# Redesigning a minibinder against a DUF6957 domain-containing protein

The target was a DUF6957 domain-containing protein from Pseudomonas, and the binder was a 63-residue minibinder. Each design introduced one or more replacements into the best design so far, called the parent here. All structures and all shifts in binding described below were computed; none was measured.

Target sequence: MWLSETIKVGKVEAALVADLLSEHGLSLEGDGQPDDVIVETACANNQGQPFYVVRDWLLLDIMVPSDVEDDLKAMGLQPTVVFANTVVYDSKARGSRVGAIRSSFQRVLDDYTFESMHTRFVLAGPGMRKHVSLPALLALENA

Starting binder sequence: MIIFLLLAYFSDDPEEGYREFEELYERVIRYFEENPEYREKYGELFDELEKVFRKRAEKYRRR

The target's binding surface had a greasy center and polar edges. Val68, Leu72 and Met75 on one helix, Leu134, Leu137 and Leu138 on another, Ile62 and Val81 on strands, and Phe105 in a loop supplied the hydrophobic part. Around them lay Asp67, Asp71, Arg102, Ser104, Glu141 and Asn142. The starting binder met this surface with two of its helices. Helix 1 placed Ile3, Leu6, Leu7, Tyr9 and Phe10 against it, and the loop that followed brought Asp12 to Ser104. Helix 3 added Lys41, Tyr42, Leu45, Glu48, Leu49, Val52, Lys55 and Arg56.

Design 1. The replacements were L49K and R63I. Binder Leu49, on helix 3, rested against target Leu138, while Arg63, at the end of the chain, had no lasting contact with the target. Predicted binding was greatly reduced, so the starting binder remained the parent. The model did not place this variant reliably, and its new contacts cannot be read. A likely factor is that L49K set a charged side chain against a leucine, though the pair was never separated.

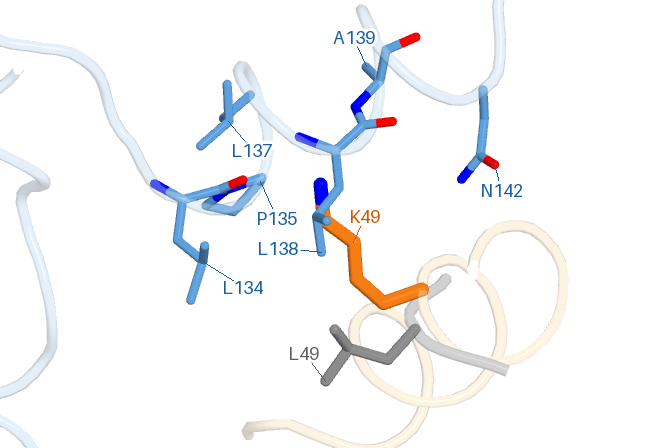
Close-up of L49K laid onto the parent's pose, with the old side chain gray, the new one orange and target residues, including Leu134, Leu138 and Asn142, blue. Each close-up shows one of several predicted models, with close polar atoms joined by dashes; a bond that most other predictions lack is treated as absent in the text.

Design 2. This design combined D12S, L45E and R56Y. In the parent, binder Asp12 hydrogen-bonded to target Ser104, Leu45 packed against Leu134, and Arg56 formed a salt bridge with Glu141 while sitting near the like-charged Arg102. The design was a far poorer predicted binder, and the parent was kept. No trustworthy placement came out of the model. L45E probably hurt by putting a negative charge where a hydrophobic side chain had met a leucine, but the other two replacements may have contributed.

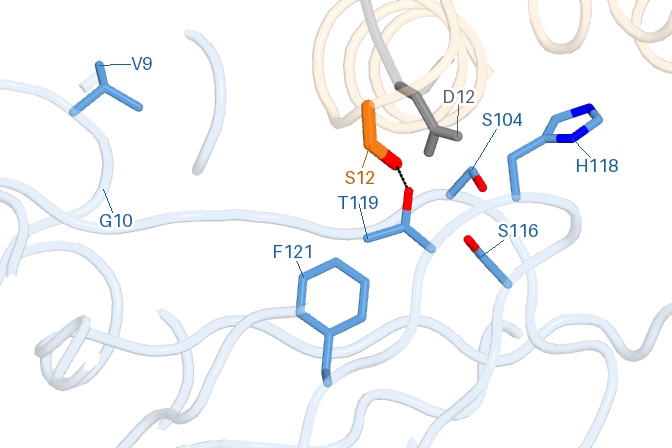
Close-up of D12S near target residues Ser104, Ser116, Thr119 and Phe121.

Design 3. Here I3V was paired with E48Q. Binder Ile3, on helix 1, lay against target Asp71 and Leu72. Glu48, on helix 3, touched Leu138 and hydrogen-bonded to Asn142 through both its side chain and its backbone. This design was predicted to bind more tightly and became the parent. Val3 kept both of its neighbors, while Gln48 touched Pro135 and Leu138 and its side chain hydrogen-bonded to the backbone of Pro135. Tyr9 lost a backbone hydrogen bond to Arg102. Glutamine is polar without being charged, which may suit this mixed surface better, but the gain cannot be assigned to either replacement.

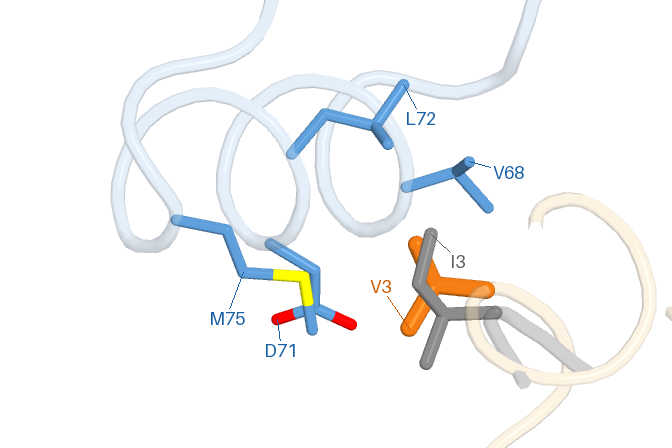
Close-up of I3V beside target residues Val68, Asp71, Leu72 and Met75.

Design 4. Three replacements came together: F4Y, L6I and F21Y. Binder Phe4 touched target Met75, and Leu6 packed on Phe105 and Leu134. Phe21, on helix 2, had no steady contact with the target. Predicted binding was improved, and the new parent carried all three. Tyr4 stayed on Met75, and Ile6 reached Val68 as well as Phe105 and Leu134. Nearby, Val3 also met Val68, Leu7 met Leu72, and Phe10 met Leu134. Isoleucine is as large and as greasy as leucine, so L6I plausibly preserved the packing, but no single replacement can be credited.

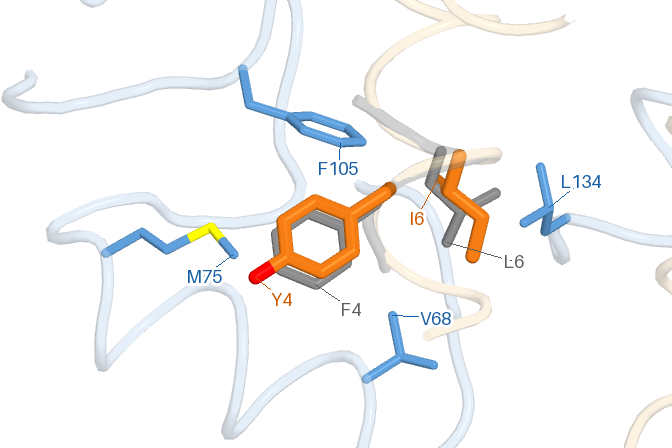
Close-up of L6I and F4Y around target residues Val68, Met75, Phe105 and Leu134.

Design 5. The set was D12E, P14W and Y42A. Binder Asp12 hydrogen-bonded to the side chain and backbone of target Ser104, and Pro14 only grazed Val9. Tyr42 packed on Pro65, Asp67 and Val68 and hydrogen-bonded to Asp67. The design was predicted to bind more weakly, so the parent stood. The binder shifted on the target. Glu12 gained hydrogen bonds to Ser116 and Thr119 while keeping those to Ser104, and its backbone bonded to that of Gly10. Trp14 packed on Ile7 and hydrogen-bonded to the backbone of Lys11. Leu45 also reached Pro65. Ala42, however, touched nothing steadily. The loss of the polar ring at 42 is a plausible cause, since alanine is small and cannot hydrogen-bond through its side chain.

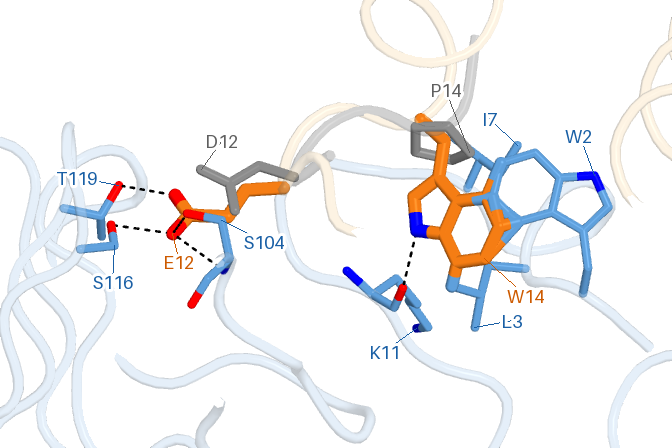
Close-up of D12E and P14W with target residues Ile7, Lys11, Ser104, Ser116 and Thr119.

Design 6. Y4R, L7F and Y9N all fell on helix 1. Binder Tyr4 touched target Met75, and Leu7 sat among Leu72, Met75 and Phe105. Tyr9 packed on Leu138 and Glu141 and hydrogen-bonded to Glu141. Predicted binding was reduced by a wide margin, leaving the parent in place. The binding arrangement could not be modelled with confidence, so the new contacts are unknown. Y9N took away an aromatic ring that had covered Leu138, which may have mattered, but three changes on one helix cannot be untangled.

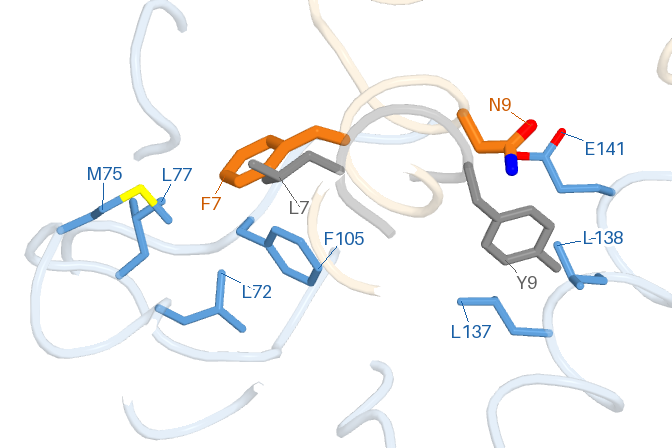
Close-up of L7F and Y9N near target residues Leu72, Met75, Phe105, Leu138 and Glu141.

Design 7. Y9L was combined with P14V and K51E. Binder Tyr9 still held target Leu138 and Glu141 in the parent, Pro14 skimmed Val9, and Lys51 rested on Asn142. This was a much poorer predicted binder and was not carried forward. The pose moved: Leu9 only skimmed Arg102 and Leu138, Val14 lost steady contact, and Glu51 stayed on Asn142. Phe10 gained Arg102 but lost Val81, and hydrogen bonds from the Ser11 backbone to Arg102 and from the Lys55 side chain to the backbone of Glu141 disappeared. Leucine has neither the ring nor the hydroxyl of tyrosine, a probable part of the loss.

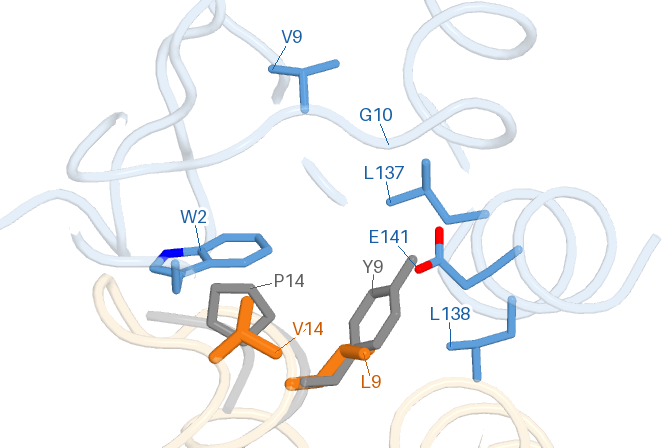
Close-up of Y9L and P14V with target residues Val9, Leu137, Leu138 and Glu141.

Design 8. The two replacements were V3Y and F10K. Binder Val3 packed on target Val68, Asp71 and Leu72. Phe10 was buried among Ile62, Val81, Phe105, Leu134 and Leu137, and its backbone hydrogen-bonded to Arg102. The design was predicted to bind far more weakly, and the parent was retained. Its pose was too uncertain to interpret. F10K probably cost most obviously through chemistry, as it offered a positive charge to a cluster of hydrophobic side chains, although V3Y was never tested apart from it.

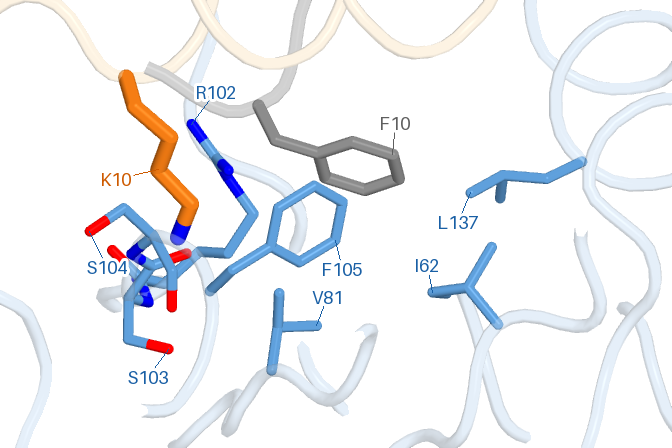
Close-up of F10K laid onto the parent's pose, with target residues Ile62, Val81, Arg102, Phe105 and Leu137.

Design 9. L7E, Y9F and L49V were introduced together. Binder Leu7 contacted target Leu72, Met75 and Phe105, Tyr9 contacted Leu138 and Glu141 with a hydrogen bond to the latter, and Leu49 contacted Leu138. Predicted binding was sharply reduced, and the parent did not change. The model again gave no reliable account of the contacts. L7E is a likely contributor because it put a negative charge among hydrophobic residues, but its share was not isolated.

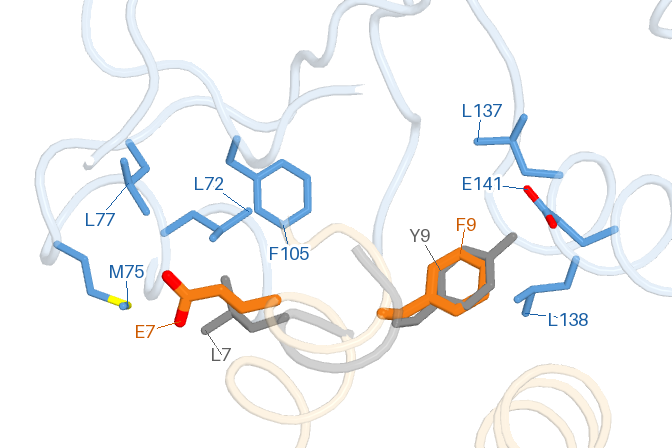
Close-up of Y9F and L7E near target residues Leu72, Met75, Phe105, Leu138 and Glu141.

Design 10. Y42H was the only replacement. Binder Tyr42, on helix 3, packed on target Pro65, Asp67 and Val68 and hydrogen-bonded to Asp67. The design was a better predicted binder and became the parent. His42 kept Pro65 and the hydrogen bond to Asp67 but gave up packing on Asp67 and Val68. Elsewhere, Val3 reached Met75 and Leu45 reached Pro65. A smaller aromatic ring that can still hydrogen-bond may fit this edge better. Because nothing else was changed, the predicted gain belongs to Y42H.

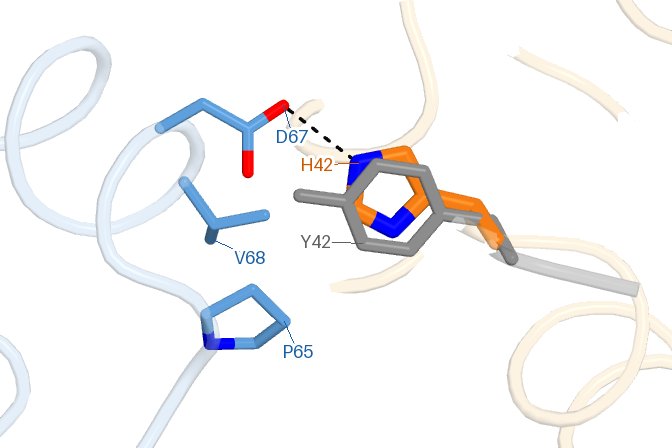
Close-up of Y42H beside target residues Pro65, Asp67 and Val68.

Design 11. This design held F10S, Y38W and R56Q. Binder Phe10 filled the hydrophobic cluster of target Ile62, Val81, Phe105, Leu134 and Leu137, Tyr38 made only a faint contact with Asp67, and Arg56 was in a salt bridge with Glu141. Binding was predicted to be much weaker, so the parent was unchanged. No dependable set of new contacts emerged. Serine is far too small and polar to replace what phenylalanine filled, which probably counted, while R56Q also removed the charge needed for the salt bridge.

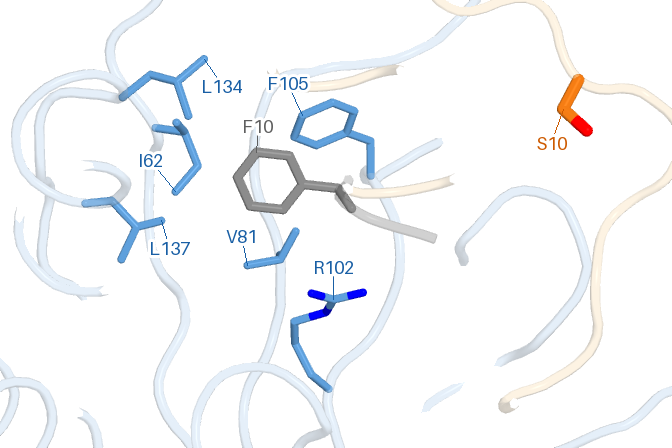
Close-up of F10S laid onto the parent's pose, with target residues Ile62, Val81, Phe105, Leu134 and Leu137.

Design 12. F10Y, H42R and L49V were tried as a group. Binder Phe10 occupied the same hydrophobic cluster, with its backbone bonded to target Arg102. His42 touched Pro65 and hydrogen-bonded to Asp67, and Leu49 touched Leu138. The result was a far poorer predicted binder, and the parent was kept. Where the new side chains settled is unclear from the model. F10Y added a polar hydroxyl to a ring in greasy surroundings, one possible reason, but the three effects remain mixed.

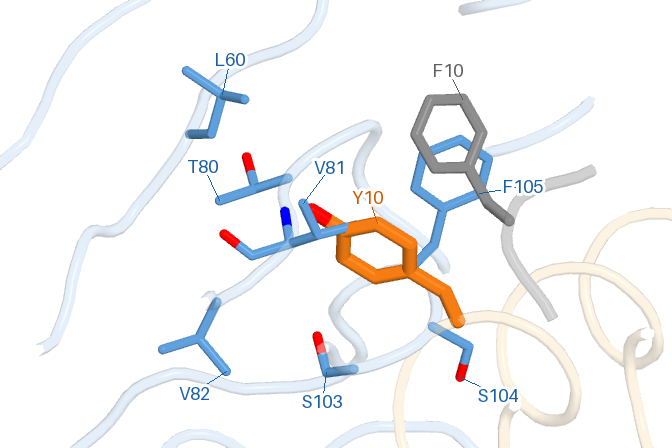
Close-up of F10Y laid onto the parent's pose, with target residues Val81, Ser103, Ser104 and Phe105.

Design 13. V3A and Y9F were made together. Binder Val3 packed on target Val68, Asp71, Leu72 and Met75, and Tyr9 packed on Leu138 and Glu141 with a hydrogen bond to Glu141. Predicted binding fell steeply, and the parent remained. Ala3 merely brushed Val68, Asp71 and Met75. Phe9 kept its packing but lost the hydrogen bond. Leu7 gained Leu77, and the Lys55 side chain gained a hydrogen bond to the backbone of Asn142. Alanine's smaller side chain probably left helix 1 less well packed, though Y9F may have added to the loss.

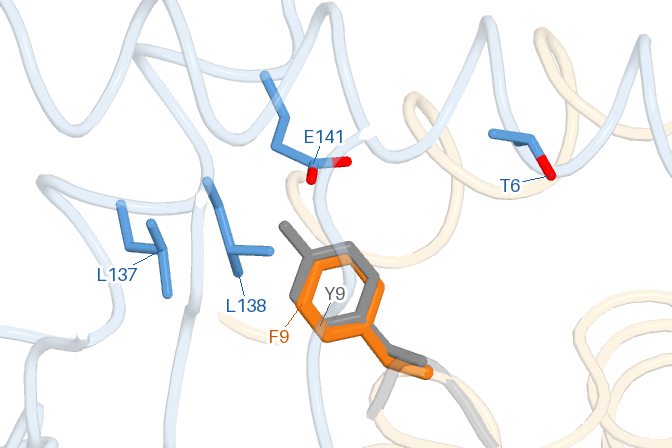
Close-up of Y9F with target residues Leu137, Leu138 and Glu141.

Design 14. A57G stood alone. Binder Ala57, on helix 3, had no steady contact with the target, and neither did Gly57. Predicted binding was essentially unchanged, and the parent was not replaced. The lack of contact before and after is consistent with that result.

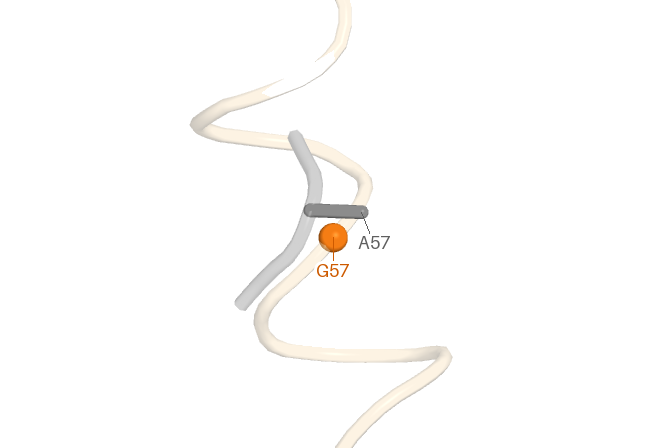
Close-up of A57G, where no target residue lies close enough to be drawn.

Design 15. A57G returned, now with S11N and D12E. In the loop after helix 1, the binder's Ser11 backbone hydrogen-bonded to target Arg102, and Asp12 packed on Ser103. This design was predicted to bind more tightly and became the parent. Asn11 kept the backbone bond. Glu12 packed on Ser103, Ser104 and Phe121, and its side chain hydrogen-bonded to Ser104, including its backbone, and to Ser116 and Thr119. Glutamate has the same charge as aspartate on a longer side chain, which may explain the wider reach. A57G had made no difference alone, so the gain more likely came from S11N, D12E or both.

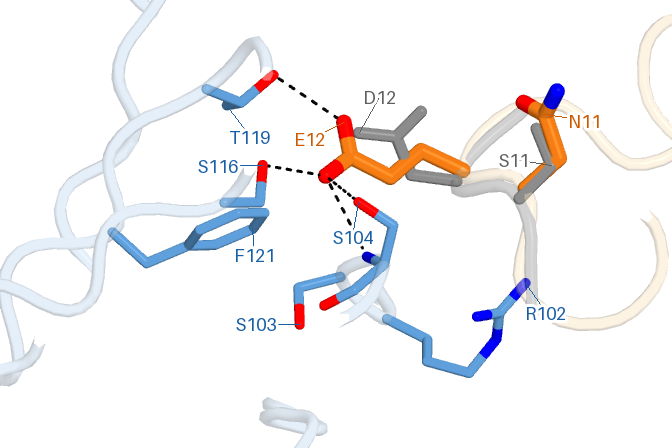
Close-up of D12E and S11N with target residues Arg102, Ser104, Ser116, Thr119 and Phe121.

Design 16. Y9F was tried again, this time with L24N. Binder Tyr9 packed on target Leu138 and Glu141 and hydrogen-bonded to Glu141, whereas Leu24, on helix 2, made no steady contact. The design was predicted to bind about as well as the parent, which was retained. Phe9 kept the packing without the hydrogen bond, and Asn24 still touched nothing. Tyr60 gained a hydrogen bond to Glu5, while Val3 lost Met75. The preserved aromatic ring may account for much of the tolerance at position 9.

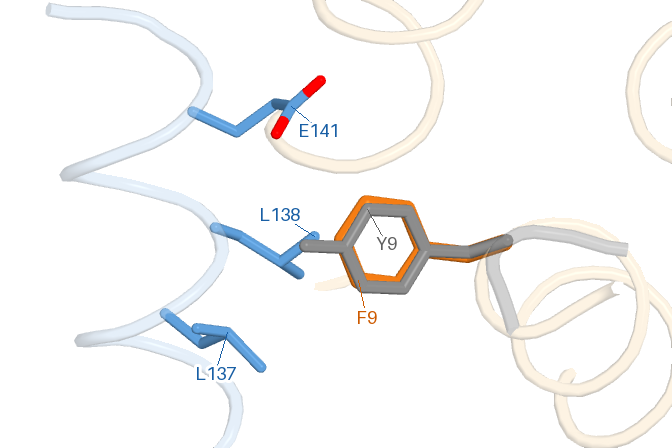
Close-up of Y9F beside target residues Leu137, Leu138 and Glu141.

Design 17. V3A, L7I and F10Y were combined. Binder Val3 and Leu7 both packed on target Leu72 and Met75, with Val3 also on Val68 and Asp71 and Leu7 also on Phe105. Phe10 met Ile62, Val81, Arg102, Phe105, Leu134 and Leu137. Predicted binding was reduced, and the parent stayed. Ala3 held only Leu72. Ile7 lost Met75 but gained Leu77 and Met117. Tyr10 lost Leu134 and Leu137 while keeping its backbone bond to Arg102. Ile2 gained Val68, Glu12 gained His118, and Ile6 lost Val68. The smaller Ala3 probably gave up useful packing, but the other replacements could also have weakened the design.

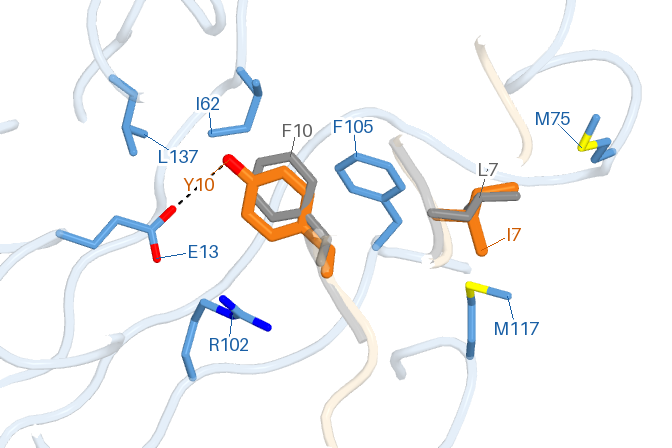
Close-up of F10Y and L7I with target residues Ile62, Met75, Phe105, Met117 and Leu137.

The best design overall was therefore Design 15, which carried I3V, F4Y, L6I, S11N, D12E, F21Y, Y42H, E48Q and A57G. It was predicted to bind far more tightly than the starting binder, and its interface was modelled with confidence.

Final binder sequence: MIVYLILAYFNEDPEEGYREYEELYERVIRYFEENPEYREKHGELFDQLEKVFRKRGEKYRRR

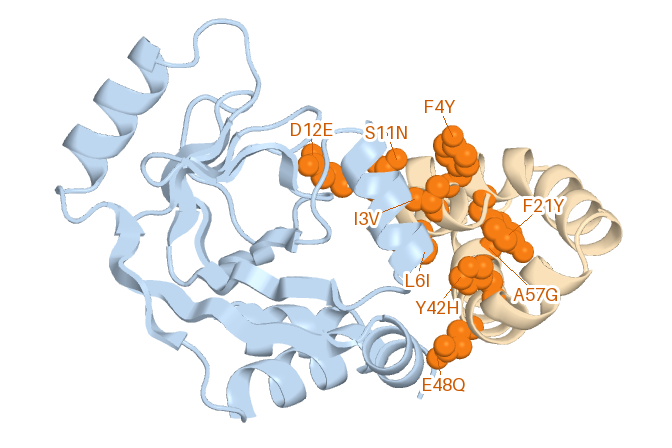
The whole final complex, with the target pale blue, the binder pale orange and the side chains that differ from the start shown as orange spheres.

What the predictions favored was a hydrophobic helix 1 with polar contacts around it. Positions 3, 6, 7 and 10 carried much of the core, against target Val68, Leu72, Met75, Phe105, Leu134 and Leu137. Valine at 3, isoleucine at 6, leucine at 7 and phenylalanine at 10 were the best combination found. Alanine at 3 appeared only in designs that lost predicted binding, as did every replacement tried at 7 and 10, but always in company. Position 9 favored an aromatic ring over Leu138 and Glu141. Phenylalanine was tolerated there in one pairing, so the tyrosine's hydrogen bond did not look essential.

At the edges, the predictions favored side chains matched to their polar neighbors. Glutamate at 12 could reach Ser104, Ser116 and Thr119, although it appeared in both a weaker and a stronger design. Histidine at 42, facing Pro65 and Asp67, had the clearest support because it was tested alone. Glutamine at 48 suited Pro135, Leu138 and Asn142 in the model, with its share of the gain unresolved. Leucines at 45 and 49 met Leu134 and Leu138, and Arg56 paired with Glu141. Replacements at these three positions came only in designs with large predicted losses, never alone.

The predictions advised against placing charge in the hydrophobic center, shrinking the side chains that fill it, or removing the polar ring at 42. Position 57, which did not touch the target, offered little to gain.